Substitutions in a minibinder against a xylose isomerase domain TIM barrel

The target is a xylose isomerase domain TIM barrel protein from Terriglobia. Its site comprises several β-strands with their neighboring helices and loops, and is approached here by a 69-residue minibinder. All structures and binding outcomes below are computed, and none is measured.

Target sequence: MQAIVKAYESQYFPSCEKHKVRILWEPYVNPANIATSPVAFAALLRAFNDSPYVGIQMDPSHLAWQMIDPVEATREFAQYIFNVHLKDTEILWPLVRHGGIQPVDNARWWRFRLPGSGAIDWKGFFTALADAGYAGGLNIENEDQFYYPSYDGADFTEAFKEGFRVAHAYVRQFVPPGTGK

Starting binder sequence: MRIGPAVNYDDFNVKGAKLLSIEEVDDERLEIVLESPKGEEKVITPNVSDEVFITIIGGKVSSINIYDD

Each mutant is made from, and compared with, the best design so far, called the incumbent. Substitutions are always in the binder, and target residues are identified as such.

1. Relative to the starting design, Asp50Ala seems to leave predicted complex formation unaffected. Either side chain at this loop position only grazes target Lys20, suggesting that the carboxylate contributes little. The starting design remains the incumbent.

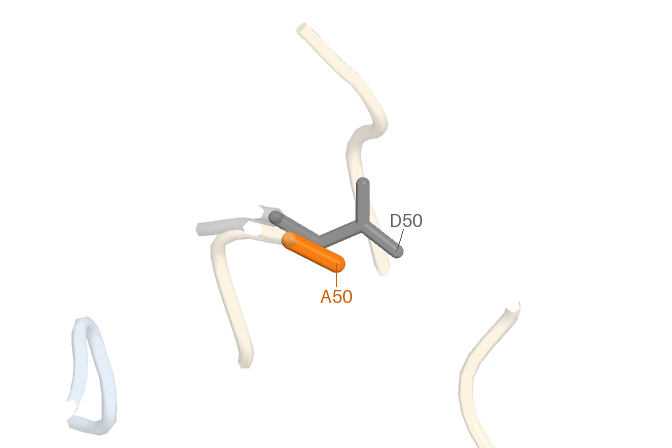
Asp50Ala, with the old side chain in gray and the new in orange; target residues, blue in other close-ups, are too distant to be drawn. Here and below, any dashes link polar atoms that lie close in one sampled model; the text counts only contacts that most of the models share.

2. With Thr55Glu, predicted binding gets worse. Thr55, in the binder's fifth strand, lies against target Leu24, Trp25, Glu26 and Gln57, and hydrogen-bonds to the last. Glutamate keeps that bond but loses much of the packing and brings a negative charge close to target Glu26. Repulsion and a poorer fit probably both contribute, and the substitution is dropped.

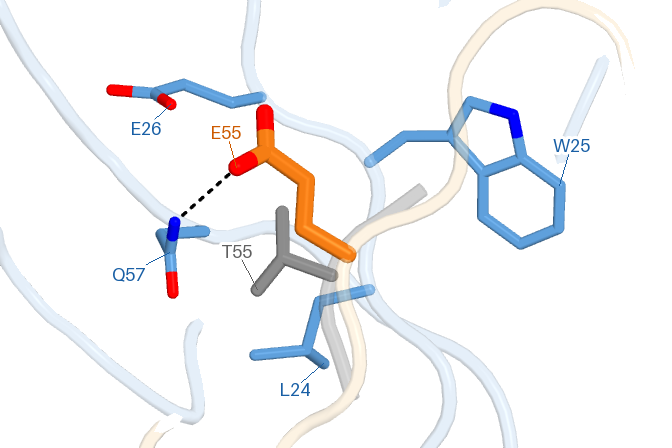
Thr55Glu with target Leu24, Trp25, Glu26 and Gln57.

3. If the binder takes on Val52Glu, its engagement with the target is expected to be impaired. Both residues pair through the fifth strand's backbone with target Lys20 and Arg22 and touch target Val21, so the contacts do not explain the loss. Glutamate's lower strand propensity, or its charge beside a nonpolar partner, may be responsible. Val52 stays.

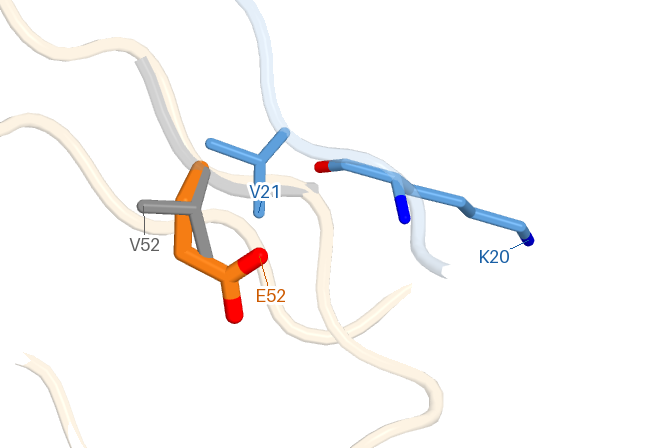
Val52Glu with target Lys20 and Val21.

4. Relative to the incumbent, Ile57Val seems to favor complex formation in the model. At the end of the fifth strand, valine meets the same target loop residues as isoleucine: Tyr28, Asn30 and Asn33. Elsewhere, binder Met1 gains contact with target Pro176. The shorter side chain may fit the loop more easily, although the local contacts show no clear cause. This mutant becomes the incumbent.

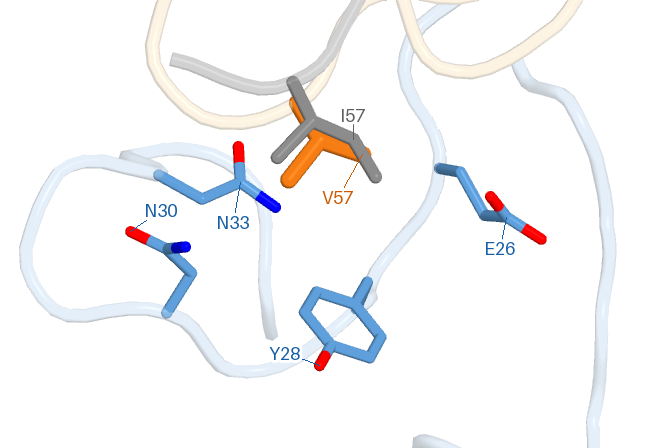
Ile57Val with target Glu26, Tyr28, Asn30 and Asn33.

5. With Arg2Glu, computed binding stays where it was. This loop residue keeps its backbone hydrogen bonding to target Leu138, loses that to target Gly136, and now touches target Lys181. Tolerance of a charge reversal suggests that the position acts mainly through its backbone. Arg2 is retained.

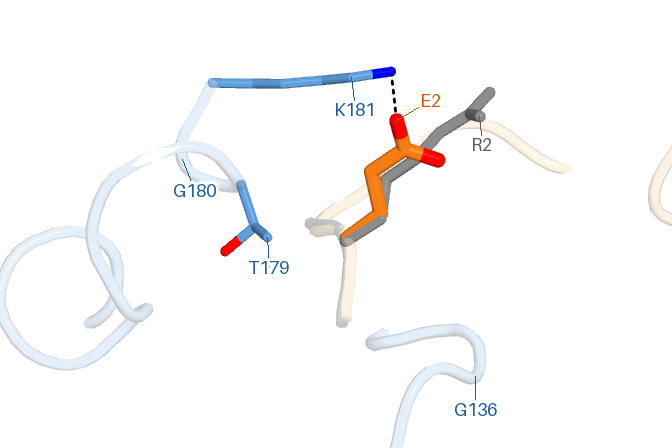
Arg2Glu with target Gly136, Thr179, Gly180 and Lys181.

6. If the binder takes on Ile56Phe/Tyr67Phe, its engagement is predicted to be preserved. In the fifth strand, Ile56 touches target Trp25 and pairs with the backbone of target Leu24. Phe56 additionally reaches target Tyr8 and Ile23 and pairs with target Glu26, while the backbone of binder Gly58 bonds to target Trp25 and Asn33. In the sixth strand, Phe67 still rests on target Asn83 and Gly137 but, lacking the hydroxyl, loses hydrogen bonds to target Asn83 and Asn139. Gains and losses may cancel, or both may be minor. Neither substitution is kept.

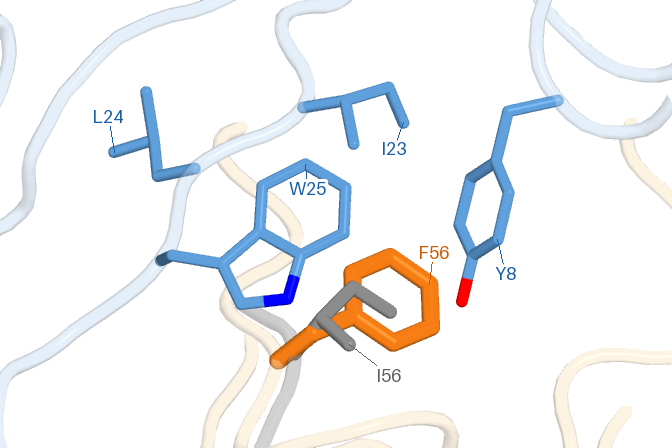
Ile56Phe with target Tyr8, Ile23, Leu24 and Trp25.

7. Relative to the incumbent, Ile56Met appears to leave modelled complex formation unaffected. Methionine preserves the contacts with target Leu24 and Trp25, and its longer side chain extends to target Tyr8. That added reach seems insufficient by itself, and the incumbent stands.

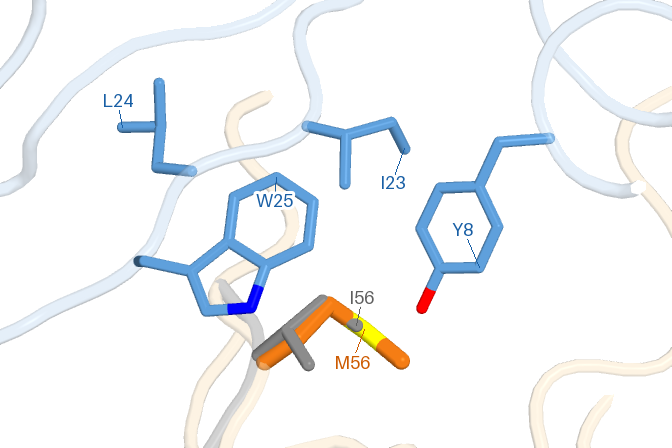
Ile56Met with target Tyr8, Ile23, Leu24 and Trp25.

8. With Ile22Val/Val48Ile, predicted binding is about the same. In the second strand, Val22 no longer packs against target Ser15 but keeps its backbone hydrogen bond there, along with contacts to target Tyr12 and Val21. Loop residue Ile48 leans on target His19 as valine does. Both changes conserve a branched, nonpolar side chain, which may explain the tolerance. Neither is carried forward.

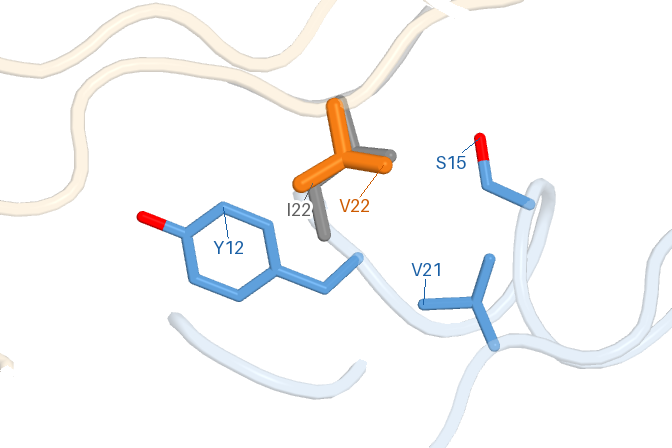
Ile22Val with target Tyr12, Ser15 and Val21.

9. If the binder takes on Val48Pro, its engagement is expected to be severely impaired. Proline loses the contact with target His19 and finds no stable replacement. Binder Ile22 also parts from target Val21, and binder Phe53 from target Asn83. Since isoleucine is tolerated here in mutant 8, proline's constrained backbone may be distorting the loop that leads into the fifth strand. Val48 stays.

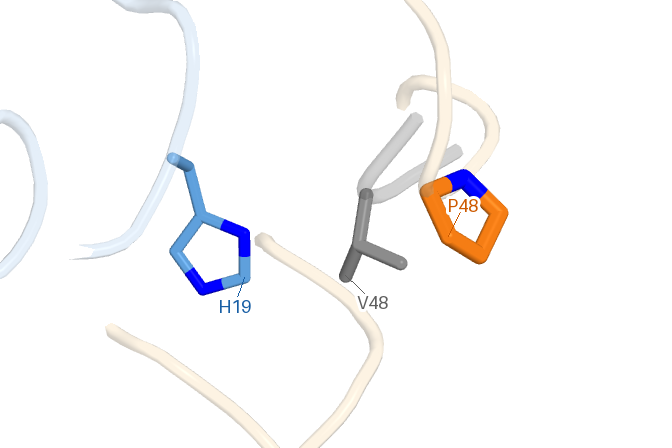
Val48Pro with target His19.

10. Relative to the incumbent, Ile56Met/Asn65Thr is predicted to favor complex formation. Met56 adds packing with target Ile23 and backbone pairing with target Glu26, and the backbone of binder Gly58 bonds to target Trp25 and Asn33. In the sixth strand, Thr65 gives up asparagine's hydrogen bonds to target Asn83 and His85 and only brushes target Gln57 and Asn83. Because Ile56Met alone is neutral, Asn65Thr appears necessary for the gain, though whether it needs Met56 is untested. Threonine may let the neighboring strand settle against the target, but the same backbone bonds arise in mutant 6 without net benefit. Both substitutions enter the incumbent.

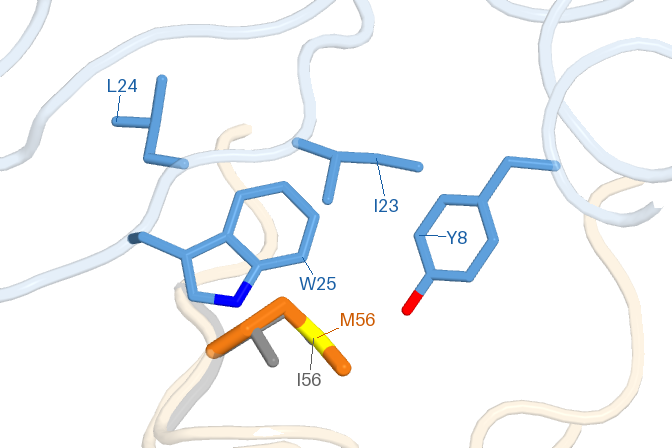
Ile56Met in the double mutant, with target Tyr8, Ile23, Leu24 and Trp25.

11. With Leu19Val, modelled binding holds steady. This second-strand residue still lies against target Tyr12, while its backbone hydrogen bond shifts from that residue to target Gln11. A smaller aliphatic group apparently serves about as well beside this helix. The incumbent is unchanged.

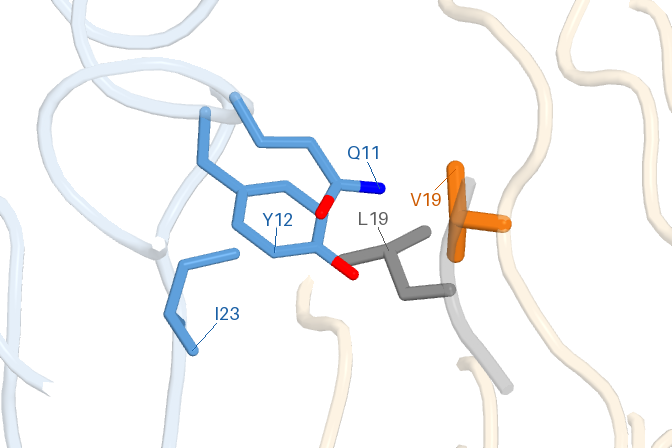
Leu19Val with target Gln11, Tyr12 and Ile23.

12. If the binder takes on Tyr9Asp, its predicted engagement is preserved. Neither residue at this first-strand position makes lasting contact with the target, which may explain why so different a side chain is accepted. Binder Gly4 and Ala6 gain backbone pairing with target Ile140, while binder Met1 loses target Phe126 and Leu129. The substitution is not kept.

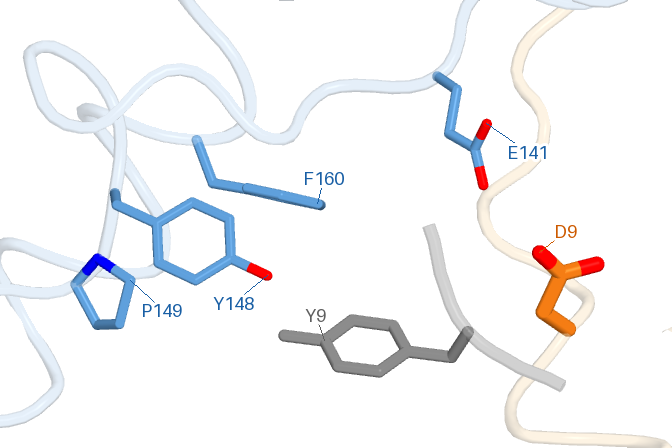
Tyr9Asp with target Glu141, Tyr148, Pro149 and Phe160.

13. Relative to the incumbent, Asn8Ile seems to favor computed complex formation. Asn8, in the first strand, has no persistent partner on the target, whereas isoleucine packs against target Asn139. The added contact, isoleucine's preference for strands, or both could account for the gain. This mutant becomes the incumbent.

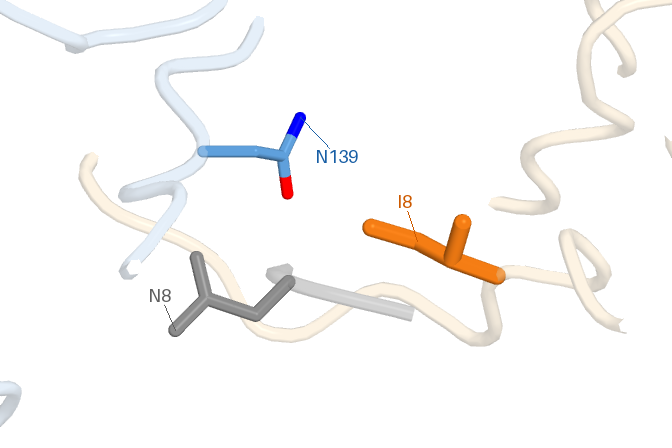
Asn8Ile with target Asn139, the old binder superimposed on the new pose.

14. With Glu51Asp, predicted binding stays where it was. At the start of the fifth strand, aspartate keeps the contact with target Lys20 and adds a salt bridge to it. The cost of stripping water from the charges may offset their attraction. Glu51 is retained.

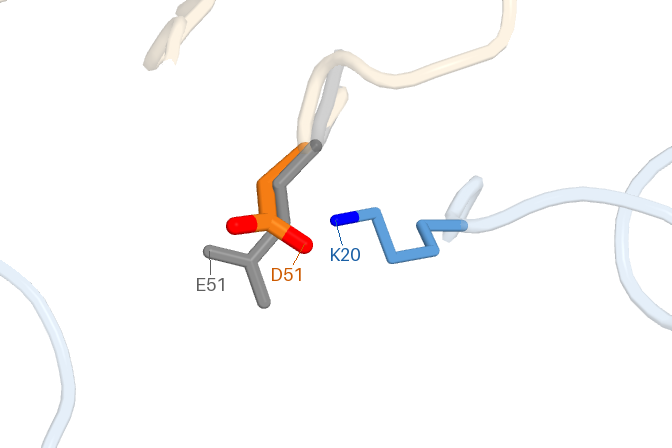
Glu51Asp with target Lys20.

15. If the binder takes on Tyr67Leu, its engagement is expected to be impaired. Leucine loses both tyrosine's hydrogen bonds to target Asn83 and Asn139 and its packing against target Asn83 and Gly137. Phenylalanine keeps the packing in mutant 6, so the ring may matter more than the hydroxyl, although the accompanying substitution there clouds the comparison. Tyr67 stays.

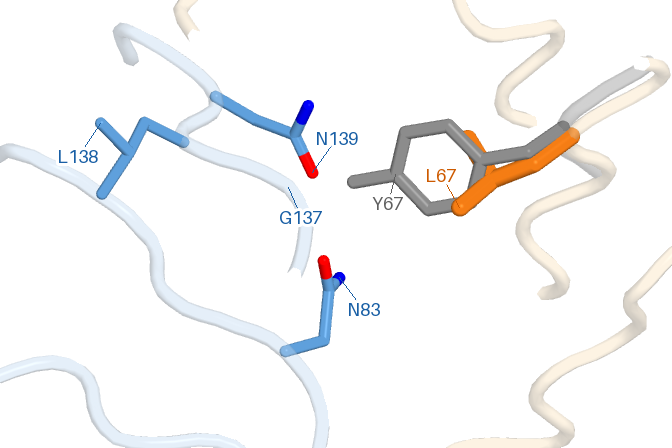
Tyr67Leu with target Asn83, Gly137, Leu138 and Asn139.

The best design overall is mutant 13, which carries Asn8Ile/Ile56Met/Ile57Val/Asn65Thr. Its predicted binding is far better than that of the starting design, and its interface is modelled with confidence.

Final binder sequence: MRIGPAVIYDDFNVKGAKLLSIEEVDDERLEIVLESPKGEEKVITPNVSDEVFITMVGGKVSSITIYDD

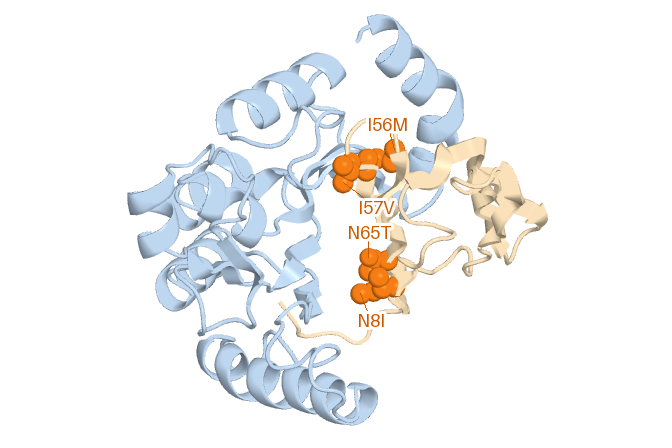
The final complex, with the target in pale blue, the binder in pale orange and the side chains that differ from the start as orange spheres.

The predictions favor a binder anchored by backbone pairing: Val52, Ile54 and Met56 run along target Lys20 to Glu26, while Arg2 and Gly4 pair around target Gly136 and Leu138. Nonpolar side chains accompany this pairing, including binder Met1 and Ile3 near target Leu138, Phe53 on target Leu24 and Phe82, and aliphatic residues at binder positions 19, 22 and 48 facing target Tyr12 or His19.

Along the binder's fifth strand, the predictions favor valine over glutamate at 52, a small, neutral threonine at 55 and valine at 57. Position 56 accepts several hydrophobic residues, with methionine favored in combination with Thr65. Near target Asn139, they favor isoleucine at binder position 8 and an aromatic ring at 67. They are indifferent to the changes tried at 2, 9, 50 and 51, and weigh against glutamate beside target Val21 or Glu26, leucine in place of Tyr67 and, above all, proline at binder position 48.